Q: The target is the T6SS immunity protein Tdi1 domain-containing protein from Pseudovibrio sp. JE062.

Target sequence: MDLSEDWQDVFEDIGEPYVTDALSDKEIESIESILPDDLIDYFRLYGRSVLFEGRIQICHPIDLSGMLALVFKADTDFNHKLCHAYAYSSFGEIFFWHQEYGYSRLLLLDGEIYCSGLTKEEEKEVGFHKTFITAFSSRKDRYELYDLDDKPLFSRVRKKLGEVSIGECYGFVPALGLGGVPELEKLKKLKAPEHFAILAQLIDFQFIDVQGYGQSVVVREIG

Starting minibinder: SRDEIKTRFVVRAFVFDLERRFRRRGIDPRDSGPHFDFDRGTYDLDGLPPDDLDDLLKQLRRVLR

Computed backbone of the complex, before any changes:
Amino acid sequence: MDLSEDWQDVFEDIGEPYVTDALSDKEIESIESILPDDLIDYFRLYGRSVLFEGRIQICHPIDLSGMLALVFKADTDFNHKLCHAYAYSSFGEIFFWHQEYGYSRLLLLDGEIYCSGLTKEEEKEVGFHKTFITAFSSRKDRYELYDLDDKPLFSRVRKKLGEVSIGECYGFVPALGLGGVPELEKLKKLKAPEHFAILAQLIDFQFIDVQGYGQSVVVREIG
Amino acid sequence: SRDEIKTRFVVRAFVFDLERRFRRRGIDPRDSGPHFDFDRGTYDLDGLPPDDLDDLLKQLRRVLR
Repeated sequence: MDLSEDWQDVFEDIGEPYVTDALSDKEIESIESILPDDLIDYFRLYGRSVLFEGRIQICHPIDLSGMLALVFKADTDFNHKLCHAYAYSSFGEIFFWHQEYGYSRLLLLDGEIYCSGLTKEEEKEVGFHKTFITAFSSRKDRYELYDLDDKPLFSRVRKKLGEVSIGECYGFVPALGLGGVPELEKLKKLKAPEHFAILAQLIDFQFIDVQGYGQSVVVREIG
Repeated sequence: SRDEIKTRFVVRAFVFDLERRFRRRGIDPRDSGPHFDFDRGTYDLDGLPPDDLDDLLKQLRRVLR
């Protein structure tokens, strides 16, 4: 089975997945009617996977469903049962597909949620099956964090702690909002579902509407 | 048109990311950078670093294809 031209373009920029773990038939069946077909094609070929030198992973939505439930709780606009995380960066940016609103982001460290389909009625149709692909940037910077001296952390933490396995992340201990500092020696290699769930309980989240460059506004709090 | 809506989607998602990346570097996005008017669909790319422009164009190609 050949993947789409869009995936081939992504792989040309960031490489093919280099660590993979195939999904069971039941896991494929559970997402076939929920996620875009082109993303399902990826899951059939590779499954859970690590890409881009470990900067981003593709995950099954069940892996982070508990964390999304903690973030969105009883919010009826989002309805956490309709939110399906399909990728995450090693530092905790979550890429999720909303069944009604399409491509969305959850920034655990910033406490921010992006979902243009909810606030921009025209963009609700952007649940066009291709929009999930925007999670996969050729820019290393998109997935990066910086220490207090403005130095990038990813390559250094990978060298110090080793590569992430499927289901792992790099997280600050203690968390940044609880007296933690963004320094290399405070980073740990952690299990992503557990660490992200801790952050989901500790951080206040804001729903952000982007009205222009430098013109983002808070629509409301989440939770 | 659908292509205009898709373009606006891609640019808005890109702006969200760009603002956060600059903010994490201590750069106030209100002080510099590109000027985007999503209502009119006009995008002034002055001040956008070349590698970020290249990434934006790749994302547009993928979504509009």

All structures and binding effects here are computed, not measured.

Rate the binder mutations p.Arg2Val and p.Asp17Gln together: do they help, hurt, or change nothing?

A: They hurt predicted binding badly. Binder Arg2 has no steady partner, but Asp17 forms salt bridges with target Arg105 and Arg142. Removing that charge is the likelier cause, though the mutant cannot be placed reliably.

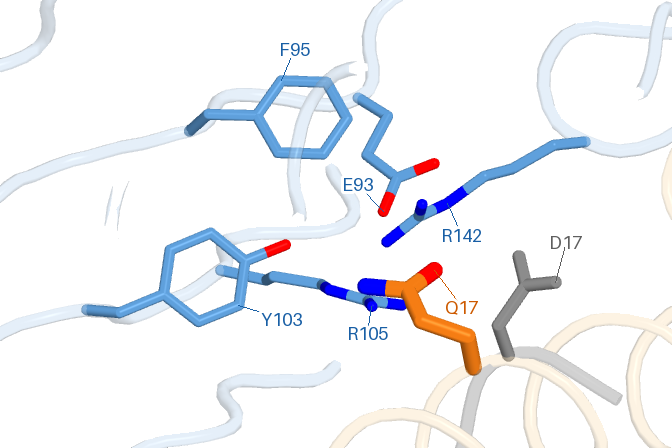
Mutation p.Asp17Gln, overlaid on the starting pose, with the old side chain gray, the new one orange, and target residues including Arg105 and Arg142 blue. Each close-up shows one of several predicted models, with close polar atoms joined by dashes; a bond that most other predictions lack is treated as absent in the text.

Q: Against the template, meaning the best design so far, is binding worse or better with p.Arg12Met and p.Asp55Gln?

A: Much worse, as modelled. Binder Met12 still touches target Val210 but loses arginine's salt bridge to Glu123. Binder Asp55 hydrogen-bonds to target Ser137 and Ser138 and rests against Arg139, whereas glutamine holds only the Ser137 backbone. Either loss could contribute.

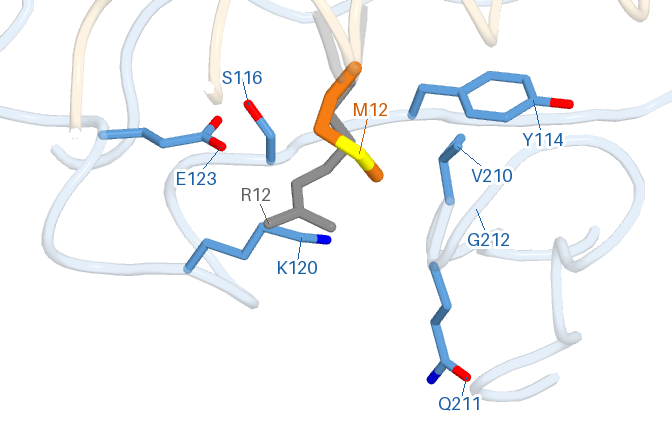
Mutation p.Arg12Met near target Lys120, Glu123 and Val210.

Q: Do p.Ile5Thr, p.Arg25Glu, p.Arg62Glu and p.Arg65Tyr strengthen the binder's hold?

A: No, predicted binding gets far weaker, and no dependable pose emerges. The template's Arg25 pairs with target Asp150, while its Arg62 and Arg65 engage the target's Glu5, Asp6, Asp9 and Asp13. Glutamates facing these acidic surfaces probably turn attraction into repulsion.

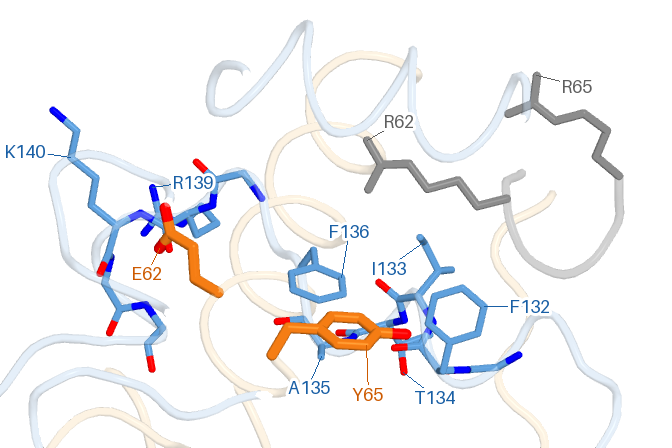
Mutations p.Arg62Glu and p.Arg65Tyr, overlaid on the template's pose, with target Ile133, Thr134 and Phe136.

Q: Do p.Phe9Ile, p.Val15Phe, p.Phe16Met and p.Asp55Thr do anything to binding at all?

A: Yes, they are predicted to weaken it greatly. Binder positions 9, 15 and 16 lose target Tyr103, Val210 and Ile208, respectively, and binder Thr55 only grazes the serines that aspartate holds. Binder Ala13 also leaves target Tyr114. The damage is too widespread to assign to one mutation.

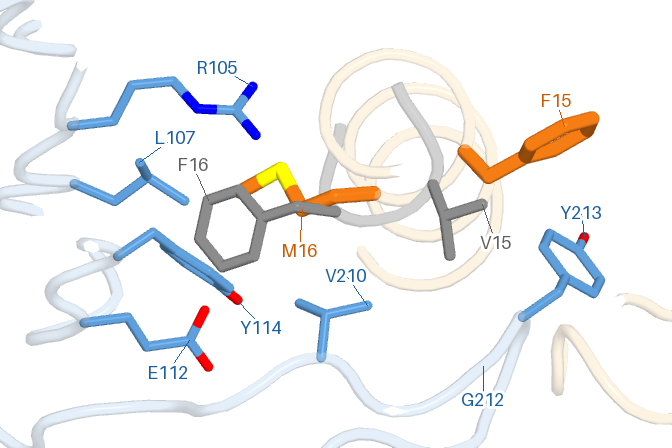
Mutations p.Phe16Met and p.Val15Phe near target Leu107, Tyr114, Val210 and Tyr213.

Q: What about p.Arg2Glu with p.Ser32Thr: good or bad for binding?

A: Neither, really; predicted binding holds steady. Binder Glu2 reaches target Val126, and binder Thr32 hydrogen-bonds to target Tyr213, which serine only brushes. Losses elsewhere, including binder Phe22's contact with that tyrosine, may offset these gains. The template stays.

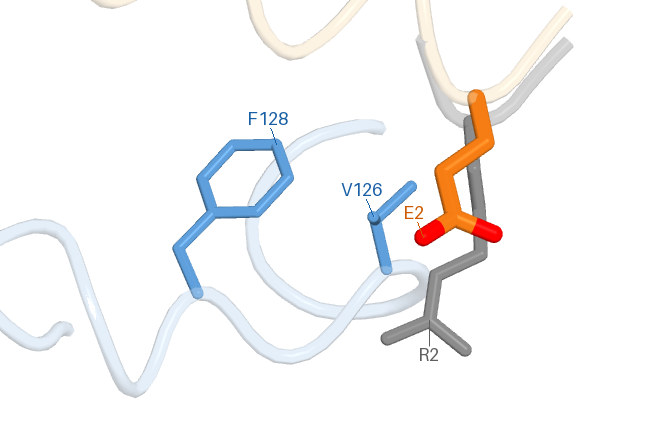
Mutation p.Arg2Glu near target Val126 and Phe128.

Q: True or false: p.Phe16Leu with p.Arg65Ile makes a weaker binder.

A: True, much weaker by prediction. Binder Phe16 lies against target Arg105, Leu107, Tyr114, Ile208 and Val210, and the smaller leucine misses Leu107 and Ile208. At the binder's end, Ile65 gives up arginine's salt bridges to the acidic patch. Poorer filling and lost charge may both matter.

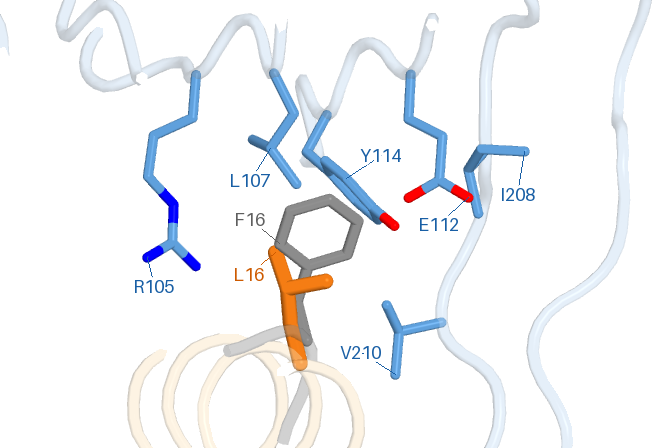
Mutation p.Phe16Leu near target Leu107, Tyr114 and Ile208.

Q: Rate p.Arg2Val, p.Phe9Lys, p.Arg24Ala and p.Gly33Ala: helpful, harmful, or neutral?

A: Neutral in the predictions, so none is kept. Binder Lys9 loses the ring's contact with target Tyr103 but stays against Glu123 and Thr131, adding hydrogen bonds to the Tyr101 and Glu123 backbones. Binder Ala24 drops a salt bridge to target Asp110, while positions 2 and 33 hardly engage. Tolerance of Val2 here further implicates p.Asp17Gln in the first mutant.

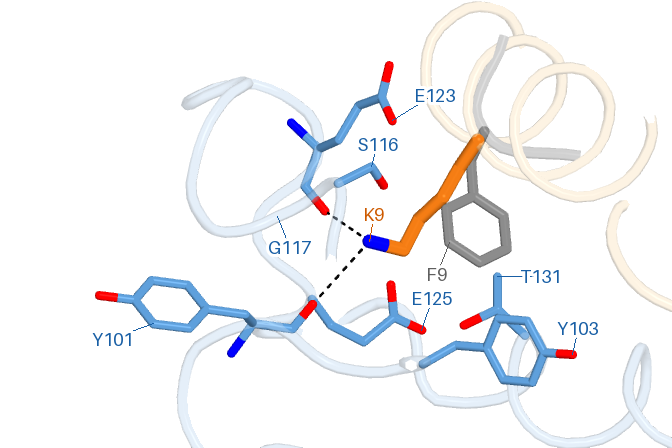
Mutation p.Phe9Lys near target Tyr101, Tyr103, Glu123 and Thr131.

Q: Is binding worse or better with p.Phe9Trp, p.Leu18Phe, p.Gln59Arg and p.Arg62Asp?

A: Worse, as computed. The new aromatics keep their predecessors' partners, so charge is the likelier problem. Binder Arg59 loses glutamine's contacts with target Thr134 and Phe136 and approaches Arg142. Binder Asp62 loses the salt bridge to target Asp13 and sits near Asp9. Both put like charges together.

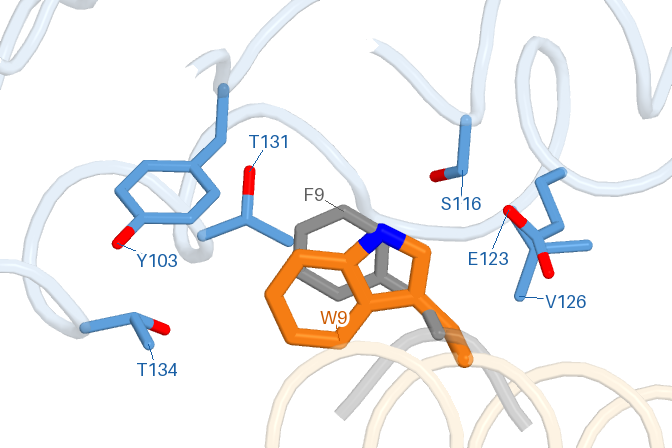
Mutation p.Phe9Trp near target Tyr103, Thr131 and Thr134.

Q: Do p.Arg2Lys, p.Arg12Tyr, p.Phe16Tyr and p.Gly33Gln tighten the binder's grip?

A: No, predicted binding stays roughly where it is, and the template stands. Binder Tyr16 preserves phenylalanine's packing and adds a hydrogen bond to target Glu112, suggesting that this site suits an aromatic ring. Binder Tyr12 stays against target Lys120 and Val210 without bridging to Glu123, so that salt bridge seems dispensable in this combination.

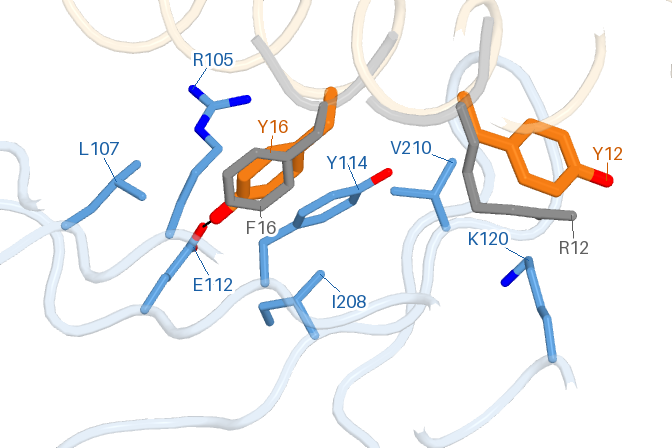
Mutations p.Phe16Tyr and p.Arg12Tyr near target Glu112, Tyr114, Lys120 and Val210.

Q: Do p.Phe22Thr and p.Asp39Glu affect binding at all?

A: Yes, they strengthen predicted binding, and this mutant becomes the template. Late in the binder's first helix, Thr22 replaces ring packing against target Tyr213 with a hydrogen bond, plausibly suiting tyrosine's polar hydroxyl. Neither acid at binder loop position 39 has a steady partner here, but the pairing prevents crediting threonine alone.

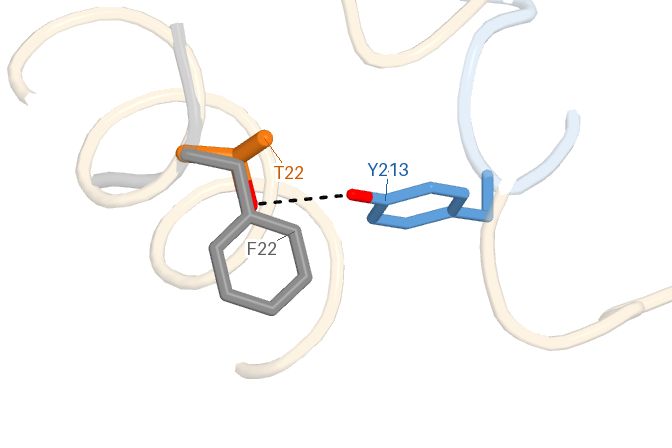
Mutation p.Phe22Thr beside target Tyr213.

Q: Are p.Val15Thr and p.Phe38Leu good or bad for binding?

A: Neither; modelled affinity is about level, and they are not carried forward. Binder Thr15 keeps valine's contacts with target Val210 and Tyr213. Binder Leu38 gains a backbone hydrogen bond with target Gln211. Binder Glu39 now pairs with target Lys120, but binder Arg8 loses target Glu122, perhaps evening things out.

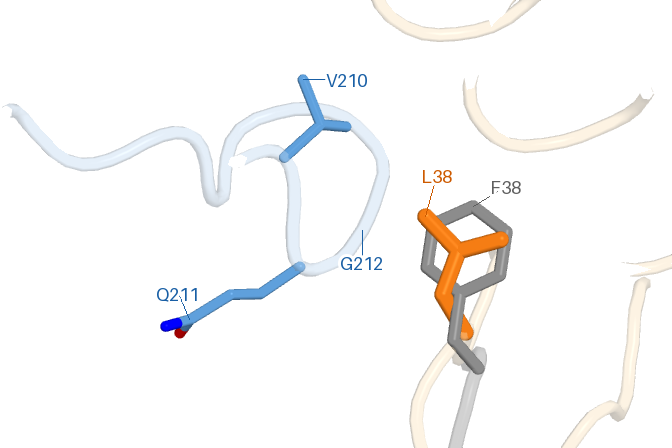
Mutation p.Phe38Leu near target Val210, Gln211 and Gly212.

Q: True or false: p.Ser32Thr, p.Pro34Ile, p.Phe38Val and p.Asp55Glu weaken binding.

A: False, predicted binding is stronger, and all of them enter the template. In the binder's loop, Thr32 gains a hydrogen bond to target Tyr213, and Ile34 lies against that ring as proline does. Binder Val38 bonds backbone to backbone with target Gln211, and binder Glu39 pairs with target Lys120. In the second helix, Glu55 preserves aspartate's hydrogen bonds to target Ser137 and Ser138.

Similar loop bonds appear in earlier neutral mutants, so the benefit may come from the combination.

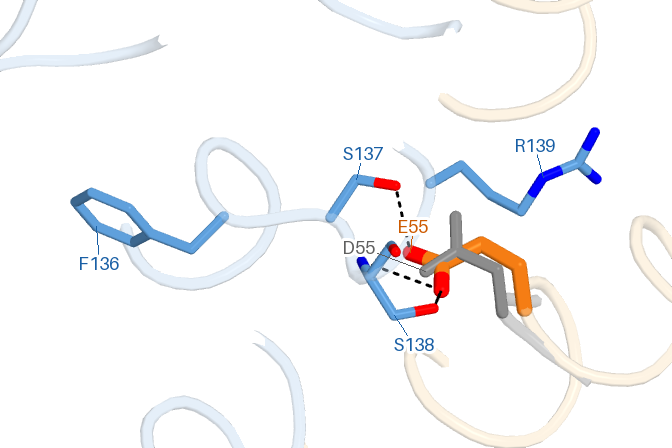
Mutation p.Asp55Glu near target Ser137, Ser138 and Arg139.

Q: How do p.Lys6Ile, p.Asp17Glu, p.Glu19Arg and p.Arg25Trp rate: helpful, harmful, or neutral?

A: Very harmful by prediction, with no trustworthy placement. The template's Glu19 hydrogen-bonds to target Gly214 and Ser216, and its Arg25 pairs with target Asp150; the replacements probably cannot fill those roles. Binder Glu17 keeps its charge but may fit differently against the target's arginines. Without a pose, the cause remains uncertain.

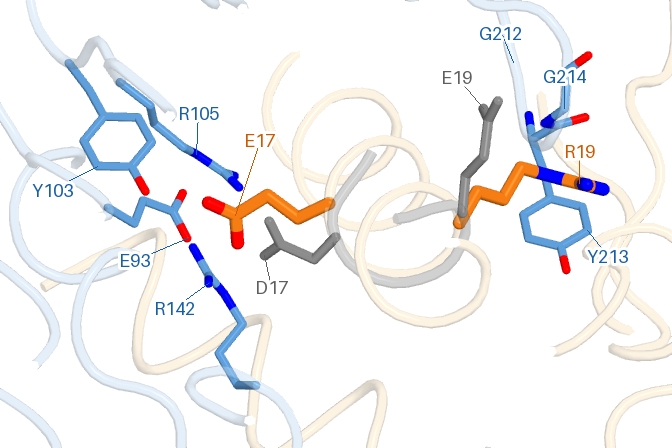
Mutations p.Glu19Arg and p.Asp17Glu, overlaid on the template's pose, with target Arg105, Arg142, Tyr213 and Gly214.

Q: Is binding worse or better with p.Pro29Arg, p.Asp37Ser, p.Glu39Gln and p.Arg65Lys?

A: It is expected to be far worse. Binder positions 29 and 65 keep their contacts, and position 37 has little to lose. Binder Gln39, however, forfeits the salt bridge to target Lys120 and the backbone bond with Gln211, making the missing acid the leading suspect.

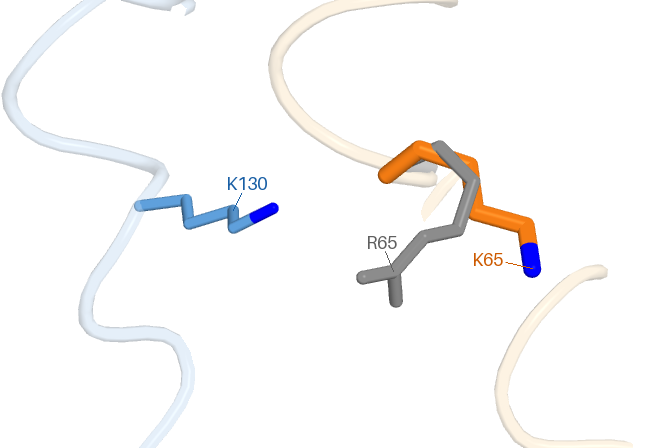
Mutation p.Arg65Lys beside target Lys130.

Q: Do p.Glu19Thr and p.Arg25His strengthen the hold on the target?

A: No, computed binding falls sharply. Binder Thr19 still touches target Tyr213 but seems too short for glutamate's hydrogen bonds to Gly214 and Ser216. Binder His25 stays against target Tyr146 but loses the Asp150 salt bridge. The remaining packing apparently cannot replace those polar links.

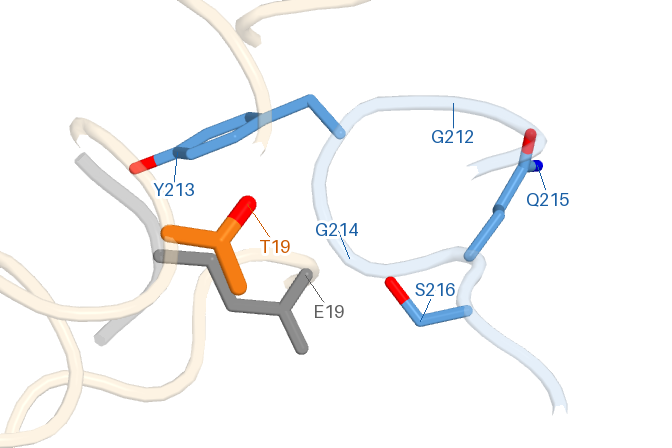
Mutation p.Glu19Thr near target Tyr213, Gly214 and Ser216.

Q: Do p.Glu39Asn and p.Asp51Leu make any difference?

A: Yes, they greatly weaken predicted binding, and the binder shifts on the target. Binder Asn39 lets go of target Lys120 and Gln211, while binder Leu51 loses aspartate's hold on target Arg139. This again suggests a role for the acid at position 39, without isolating it.

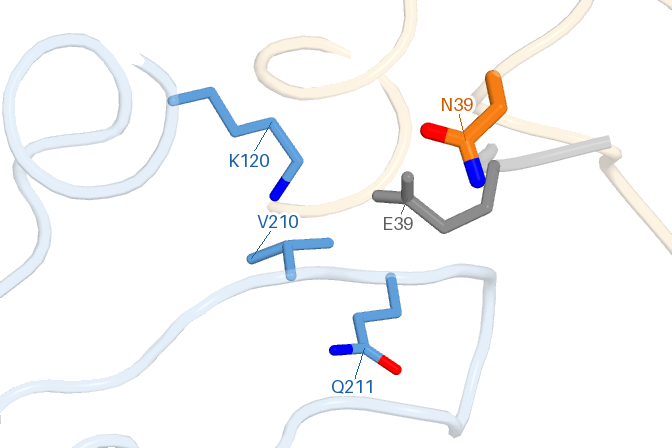
Mutation p.Glu39Asn near target Lys120, Val210 and Gln211.

Q: And p.Ala13Pro with p.Asp52Thr: good or bad for binding?

A: Bad; predicted binding drops steeply, and the pose is unresolved. The template's Ala13 backbone hydrogen-bonds to target Arg105 and Tyr114, and a mid-helix proline probably distorts that arrangement. Binder Thr52 also lacks the charge that pairs aspartate with target Arg139.

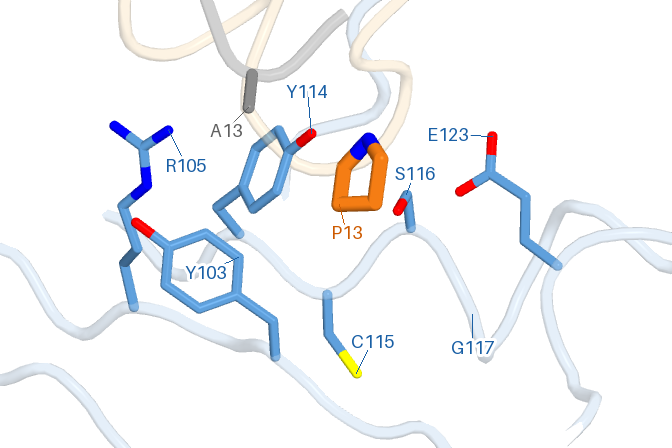
Mutation p.Ala13Pro, overlaid on the template's pose, with target Tyr103, Arg105 and Tyr114.

Q: Which design is best overall?

A: The template carrying p.Phe22Thr, p.Ser32Thr, p.Pro34Ile, p.Phe38Val, p.Asp39Glu and p.Asp55Glu. It is predicted to bind far better than the starting design, with a confidently modelled interface.

Its sequence: SRDEIKTRFVVRAFVFDLERRTRRRGIDPRDTGIHFDVERGTYDLDGLPPDDLDELLKQLRRVLR

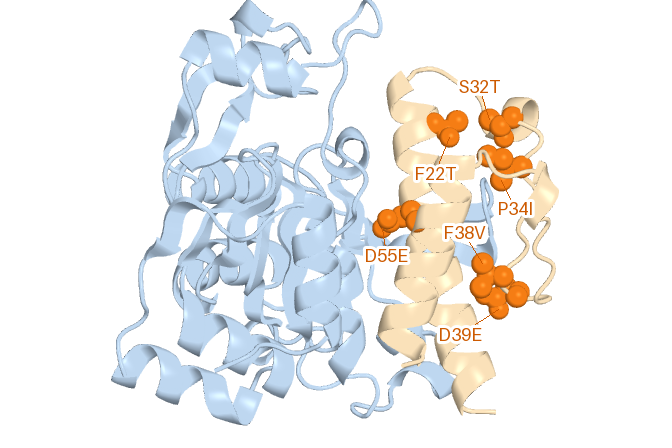
The final complex, with the target pale blue, the binder pale orange, and side chains that differ from the start as orange spheres.

Q: What does this target want from a binder?

A: Every mutant combines mutations, so individual preferences are inferences. Along the binder's first helix, the predictions favor alanine at 13 and an aromatic ring at 16, both against target Tyr114. They also favor aspartate at 17 for target Arg105 and Arg142, glutamate at 19 for Gly214 and Ser216, and arginine at 25 for Asp150.

Around target Gln211 to Tyr213, they favor hydrogen-bonding threonines at binder positions 22 and 32 and branched hydrophobic residues at 34 and 38, with glutamate at 39 facing target Lys120. In the second helix, they favor acids at 51, 52 and 55 beside target Ser137 to Arg139, and arginine at 62 against the target's acidic patch.

Binder positions 2, 9 and 12 accept some substitutions. The predictions argue against proline within the first helix, losing the ring at 16, neutralizing the interface acids, and placing like charges face to face.